Mutating a minibinder against a Phytophthora parasitica RxLR effector

Target, an RxLR effector protein from Phytophthora parasitica (possibly a single domain): MARADAFNKKAELLAKHQTWIAKGMSVDDAFNAYKLQNKGRAIFGSDDVVDWAKFVKIEAGKENVGVKVLESLQKQYSDVVLARMIQSATTSSNPRVSKLATKVQTAQFTKWKNNLVGLKDVKKNLKAQVDAEAWSTVNRDLVKAYEIFRAS

Starting minibinder: MRRELRKAKRIAKRLYRRNRRKIREKFGDDELGELFATAIAYVYLYSLGDDGEEFKSEEEIINYLSEYIDNVIEESRDLLLRIGERL

A model of the two together, with the target as the first chain:
């Protein structure tokens, strides 16, 4: 009973997303349909962001989820604010969120590397934020994560 | 998408073969039965990781999905056929 109900909810979500695809909805249209523009910096605290990413998966393909989610979020947040939010989300206790955040971070770090953004640039941009001290632990971990990414 | 659909179809053939009598009793032909099985497999792959479930061998996936087959037939028949038709 309970396991069949969980399966049926997943099927309902897929059917909803198939309907949105048939209507020609974009990744950004789905973002708005989930009201994610109203979440502010708490967007990775919502299960709706995971459901939206599932739409992105069917719309753009599994391999493109990180890039497409990043592109959509960059319309809502500055690059450095988004980077902090993503880094914080990579350690979420919700594995669906942390997996998504990791994919998005890889896409962002890839863009930084391709655009010749160095560790010094990242540190400078993070330090320039008015709330940099309050985010000092996340910022340090973010710089380390990018350092590891660049070395790989 | 095409990789996931191909994987879903592979799983569905085995799922349908294992549960053919139950599924065919409700649908009357193998084509609709396999479409239904394909929708079930695709819902599973689409939802992978949602409940903390790990990757499993195809045999483990088929065993897992077979546990629900009677209930899914009774509760979600039309929904899953509709999903399958759009794949």
């Amino acid at each position: 009973m309970a396991r069949a109900d969980a399966f049926n909810k997943k099927a309902e979500l897929l059917a909803k997303h198939q309907t949105w695809i048939a209507k020609g909805m974009s990744v950004d249209d789905a973002f708005n349909a989930y009201k994610l523009q109203n979440k502010g910096r708490a967007i990775f605290g919502s299960d709706d962001v995971v459901d939206w990413a599932k739409f992105v998966k069917i719309e753009a393909g599994k391999e493109n989820v990180g890039v497409k989610v990043l592109e959509s979020l960059q319309k809502q947040y500055s690059d450095v604010v988004l980077a902090r939010m993503i880094q914080s989300a990579t350690t979420s206790s919700n594995p669906r969120v942390s997996k998504l955040a990791t994919k998005v971070q890889t896409a962002q770090f890839t863009k930084w590397k391709n655009n010749l953004v160095g560790l010094k640039d990242v540190k400078k941009n993070l330090k320039a934020q008015v709330d940099a001290e309050a985010w000092s632990t996340v910022n340090r971990d973010l710089v380390k994560a990018y350092e590891i990414f660049r070395a790989s | 998408m095409r990789r996931e659909l191909r994987k879903a179809k592979r799983i569905a053939k085995r799922l349908y073969r294992r549960n053919r009598r139950k599924i065919r009793e409700k649908f009357g032909d193998d084509e609709l039965g396999e479409l239904f099985a394909t929708a079930i497999a695709y819902v599973y792959l689409y939802s992978l990781g949602d409940d903390g479930e790990e990757f499993k061998s195809e045999e483990e996936i088929i065993n897992y999905l077979s546990e629900y087959i009677d209930n899914v037939i009774e509760e979600s028949r039309d929904l899953l056929l509709r999903i399958g038709e759009r794949l």

All structures here were predicted, and every binding outcome was computed from them rather than measured.

Variant 1 made N71F and L87P in the starting design. Binder N71, in helix 3, rested against target A4, while the terminal L87 grazed target Q18. The variant ranked worse, and the start remained the current lead. F71 still met only A4, P87 had no stable contact, and binder I83 lost its backbone hydrogen bond to Q18. Proline may have disturbed the end of the helix, although the two mutations were not separated.

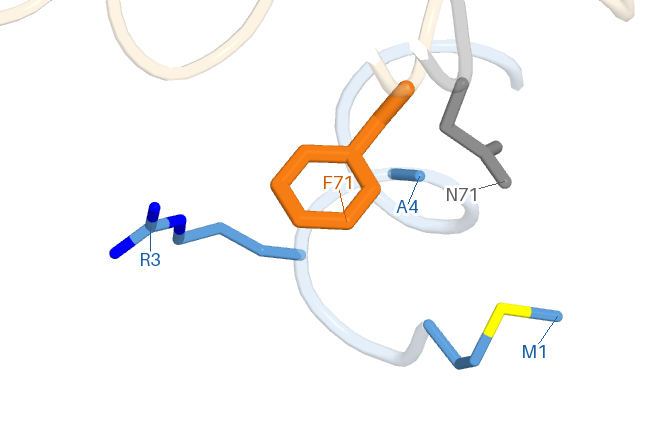
N71F beside target M1, R3 and A4, with the old side chain in gray, the new one in orange and target residues in blue. In every panel, a dashed line is a polar contact in that particular model; the text counts only contacts that most of the models share.

Variant 2 combined A12G in helix 1 with Y46W in helix 2. Binder A12 had no lasting target contact; Y46 lay among target L13, L14, K54 and I58 and hydrogen-bonded to H17. Predicted to bind more tightly, this variant became the current lead. W46 gave up the H17 bond but kept the other neighbors, reached target K10, and hydrogen-bonded to the K54 backbone and, through its own backbone, to target K57. With G12 still off the interface, the larger ring filling this site more fully is the likelier explanation.

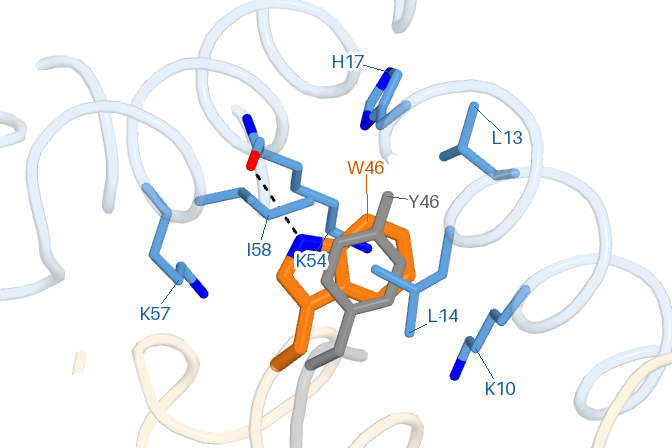
Y46W among target K10, L13, L14, H17, K54, K57 and I58.

Variant 3 introduced N71E and E75K in helix 3. Binder N71 touched target A4 and hydrogen-bonded to N8, which binder E75 only brushed. The pair ranked better and was carried forward. E71 lay against target M1 and hydrogen-bonded to its backbone, while K75 met A4 and formed a salt bridge with target D5. Reversing the charge near an aspartate plausibly helped, though the new hold on M1 may also have contributed.

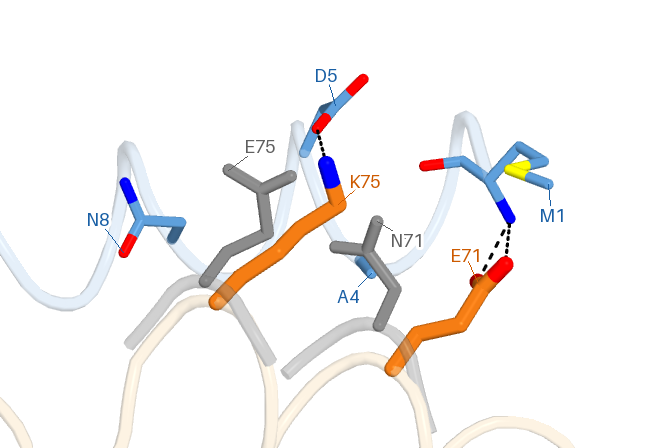
E75K and N71E with target M1, A4, D5 and N8.

Variant 4 carried Y68H and L87Q. Binder Y68, in helix 3, spanned target R3, A4 and F7, and L87 skimmed target Q18. Predicted binding was far weaker, so the current lead stood. H68 retained only R3, and binder E67 lost its salt bridge to that arginine, although binder R3 gained one with target E63. Q87 remained marginal. The smaller, more polar histidine probably could not replace tyrosine's coverage of A4 and F7.

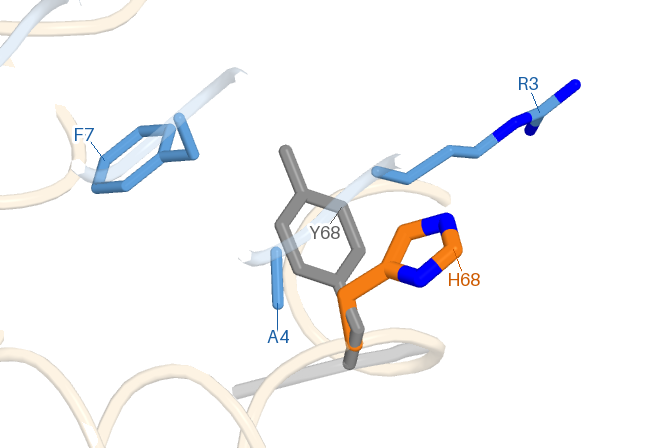
Y68H next to target R3, A4 and F7.

Variant 5 paired V72T with L87M. Binder V72, in helix 3, sat against target F7, and L87 was at the fringe of target Q18. The ranking was essentially unchanged, and neither mutation was kept. T72 and M87 reproduced the old contacts. Threonine has nearly the shape of valine, which may explain why it was tolerated beside the aromatic ring.

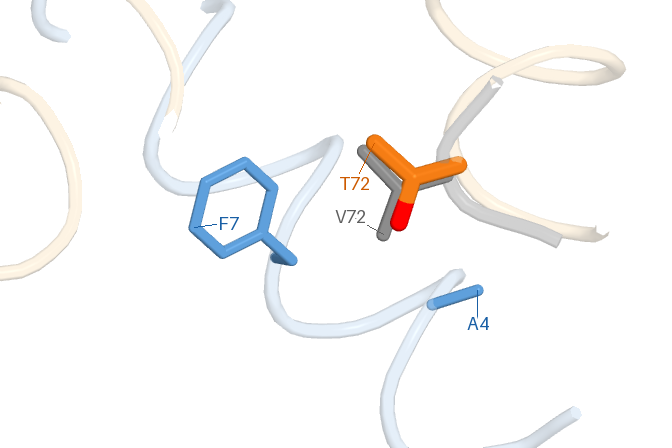
V72T with target A4 and F7.

Variant 6 made I40V in helix 2 and R86N in helix 3. Binder I40 touched target F7, while R86 lay along target Q18 and hydrogen-bonded to T19. It ranked about level with the current lead, which was retained. V40 still reached F7, but N86 lost the T19 bond and scarcely met Q18. This suggests that the arginine's contacts added little and that a slightly smaller hydrophobic residue sufficed at position 40.

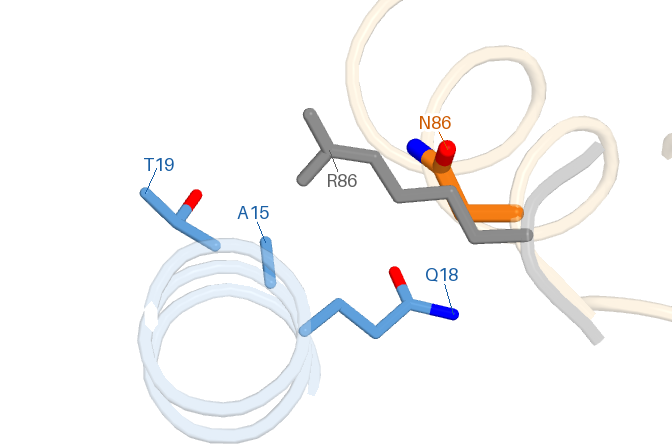
R86N near target A15, Q18 and T19.

Variant 7 brought K7E in helix 1 and Y44A in helix 2. Binder K7 had no consistent target partner, and Y44 only grazed target F7. The variant ranked better and took over as the current lead. E7 lightly touched target K62, and A44 stayed at the edge of F7. Binder R3 gained a salt bridge with target E63, while binder V43 lost contact with target L14, and W46 with target K10. An acid near K62, or less bulk near F7, may have helped the helices settle, but the contacts do not clearly explain the gain.

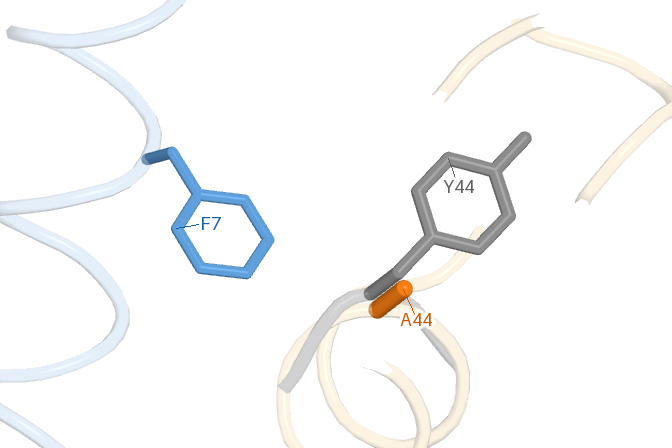
Y44A beside target F7.

Variant 8 placed Y64D and I83F in helix 3. Binder Y64 leaned on target R3; I83 contacted target A11, L14, A15 and Q18, with a backbone hydrogen bond to Q18. The result ranked far worse and was dropped. D64 hardly reached the arginine despite its opposite charge. F83 lost A11 and the Q18 bond, and binder W46 lost its bond to the target K54 backbone. Phenylalanine may have fitted poorly over the small alanines, but lost packing at position 64 could share the blame.

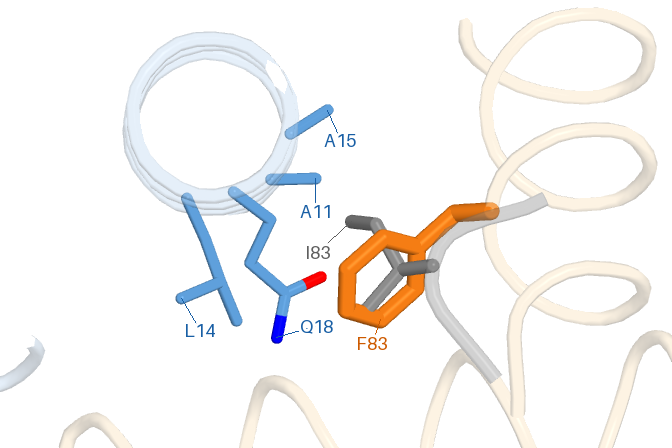
I83F with target A11, L14, A15 and Q18.

Variant 9 combined I40K and L87P. Binder I40 pressed against target F7, and L87 made only glancing contact with target Q18. It was predicted to bind far more weakly and was discarded. No reliable arrangement of the complex emerged, so new contacts could not be read. A charge in the hydrophobic cluster around F7 is a likely cause, given that valine had been tolerated there, though the proline may have added to the loss.

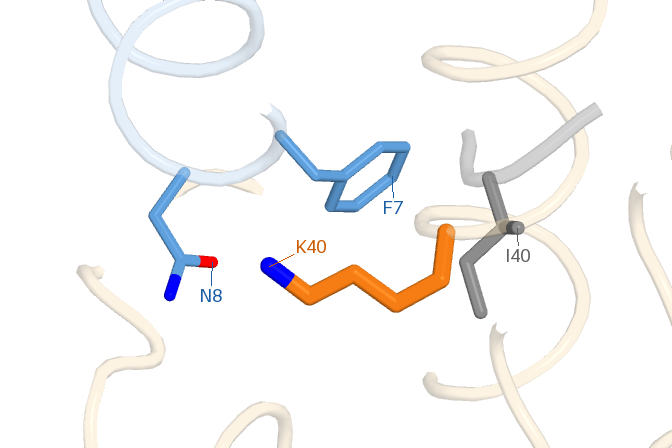
I40K with target F7 and N8.

Variant 10 changed adjacent helix 3 residues, Y64H and L65F. Binder Y64 contacted target R3, and L65 contacted target F7. Predicted binding stayed about the same, leaving the current lead in place. F65 kept the F7 contact, whereas H64 largely let go of R3. Binder D50 gained salt bridges with target K57 and K103, while binder W46 lost packing against K57, and S47 against target K10. These gains and losses may have balanced out.

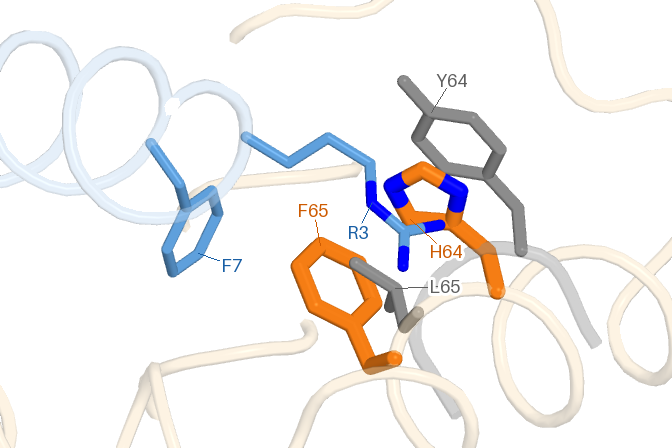
L65F and Y64H beside target R3 and F7.

Variant 11 joined the reversion W46Y to S76Q in helix 3. Binder W46 nestled among target L13, L14, K54, K57 and I58, and S76 hydrogen-bonded to target N8. This combination ranked worse and was not kept. Y46 recovered the bond to target H17 but lost hydrogen bonding with K54 and packing against K57. Q76 touched N8 without bonding to it. The smaller ring, or a glutamine too long for the N8 bond, could account for the decline.

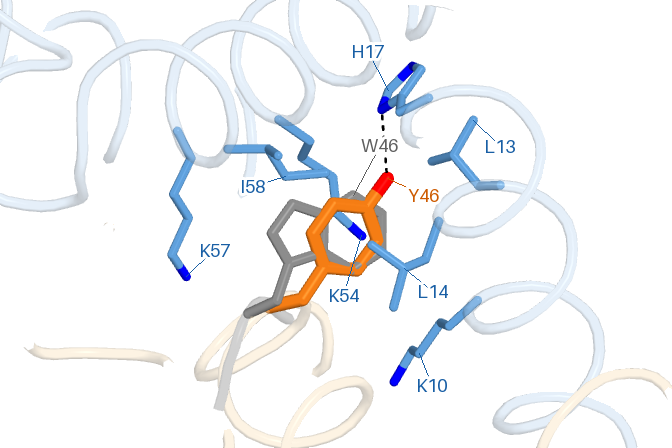
W46Y among target L13, L14, H17, K54, K57 and I58.

Variant 12 made W46Y together with L79K in helix 3. Binder W46 occupied the same site between target L13, L14, K54, K57 and I58, while L79 covered target A11 and E12. Binding was predicted to be weaker, and the current lead held. Y46 again traded hydrogen bonding with K54 for target H17. K79 kept both neighbors but formed no salt bridge with E12. Tyrosine was thus on the lower-ranked side of every comparison with tryptophan, which points to a preference for W46, although it was never changed alone.

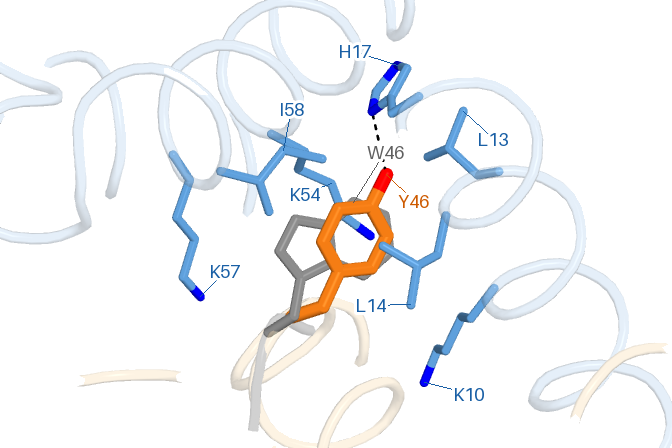
W46Y with target K10, L13, L14, H17, K54, K57 and I58.

Variant 13 introduced S47K in helix 2 and Y64L in helix 3. Binder S47 sat against target K10, and Y64 against target R3. It ranked far worse and was set aside. Both new residues kept those partners, but binder D51 lost its salt bridge with K10, and binder E4 and W46 lost their bonds to the target backbone at K62 and K54. Placing one lysine against another probably caused repulsion and crowding, although a cost from Y64L cannot be excluded.

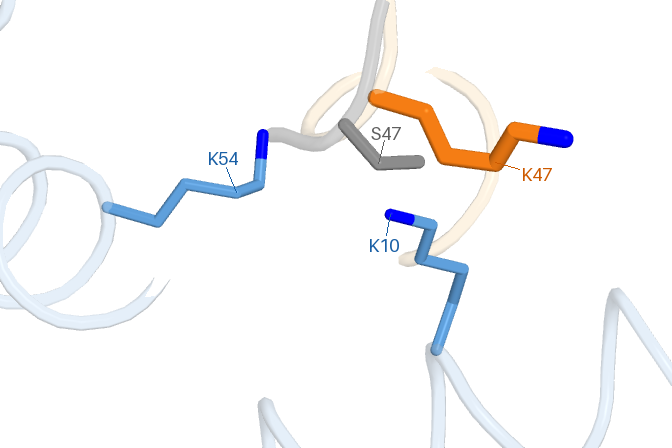
S47K near target K10 and K54.

Variant 14 carried E7L in helix 1 and L80A in helix 3. Binder E7 brushed target K62, and L80 rested on target F7. The variant was predicted to bind more weakly, so both mutations were left behind. Neither L7 nor A80 held a stable target contact, though binder S76 now touched F7. Alanine likely left a gap beside that ring, and removing the acid near K62 may also have mattered.

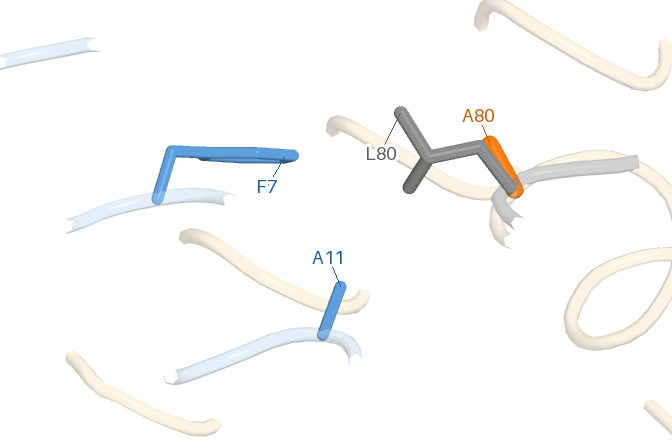
L80A with target F7 and A11.

Variant 15 paired E7R with G49L, in the loop after helix 2. Binder E7 lay just within reach of target K62, and the G49 backbone hydrogen-bonded to target K99. It ranked worse than the current lead and was dropped. R7 found no steady partner, L49 lost the K99 bond and merely grazed target K57, and binder E4 lost its bond to the K62 backbone. The loop may need glycine's flexibility, and a positive charge may be poorly suited to the neighborhood of K62.

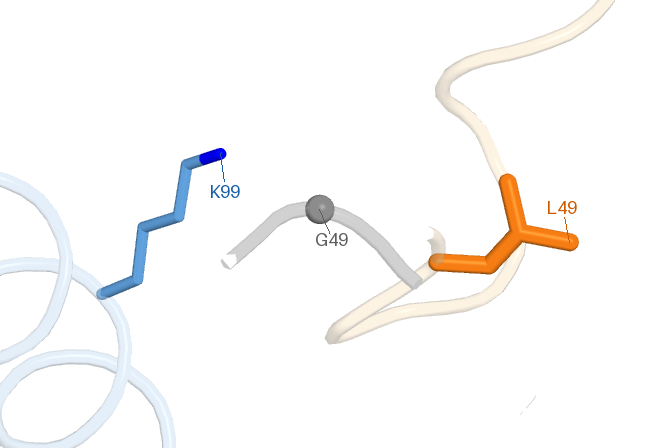
G49L beside target K99.

Variant 16 made K75F and L87F. Binder K75 lay against target A4 and D5 and formed a salt bridge with D5, while L87 skimmed target Q18. Predicted binding was far weaker, and neither mutation was adopted. F75 left A4 and D5 for target M1, and F87 stayed peripheral. Binder E4 also came close to the like-charged target E63. Losing the D5 salt bridge is the most plausible cause, in agreement with variant 3.

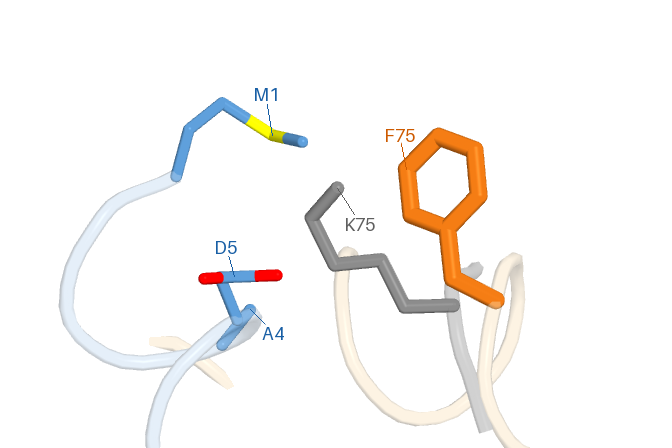
K75F with target M1, A4 and D5.

The best design overall was variant 7, which carried K7E, A12G, Y44A, Y46W, N71E and E75K. It ranked far better than the start, and its interface was predicted with confidence.

Final sequence: MRRELREAKRIGKRLYRRNRRKIREKFGDDELGELFATAIAYVALWSLGDDGEEFKSEEEIINYLSEYIDEVIEKSRDLLLRIGERL

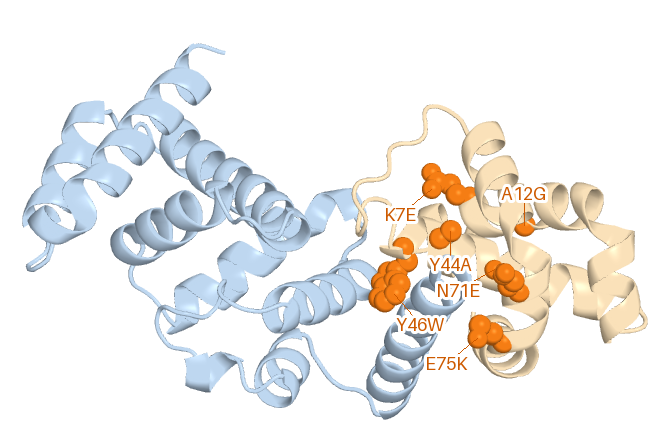
The whole final complex, with the target in pale blue, the binder in pale orange and side chains that differ from the start as orange spheres.

Because mutations came in pairs, the preferences at single positions are inferences. The predictions favor a binder that surrounds target F7 with hydrophobic side chains from positions 40, 43, 65, 68, 72 and 80. Conservative changes such as I40V, L65F and V72T were tolerated there. They also favor tryptophan at binder position 46, between target L13, L14, K54, K57 and I58, tyrosine at 68 across target R3, A4 and F7, and isoleucine at 83 over target A11, L14 and A15.

Around that core, the predictions favor matched polar groups: binder K75 with target D5, binder D51 with target K10, binder E67 with target R3, and binder E71 with the target M1 backbone. Small residues appear to suit binder positions 44, 47, 49 and 76, and an acid may suit position 7, whereas the side chains at 86 and 87 seem to add little. The changes to avoid, as modelled, are adding charge or shortening side chains sharply around target F7, placing a positive residue against target K10, putting an aromatic ring at binder position 75 or 83, and replacing the loop glycine with a bulky residue.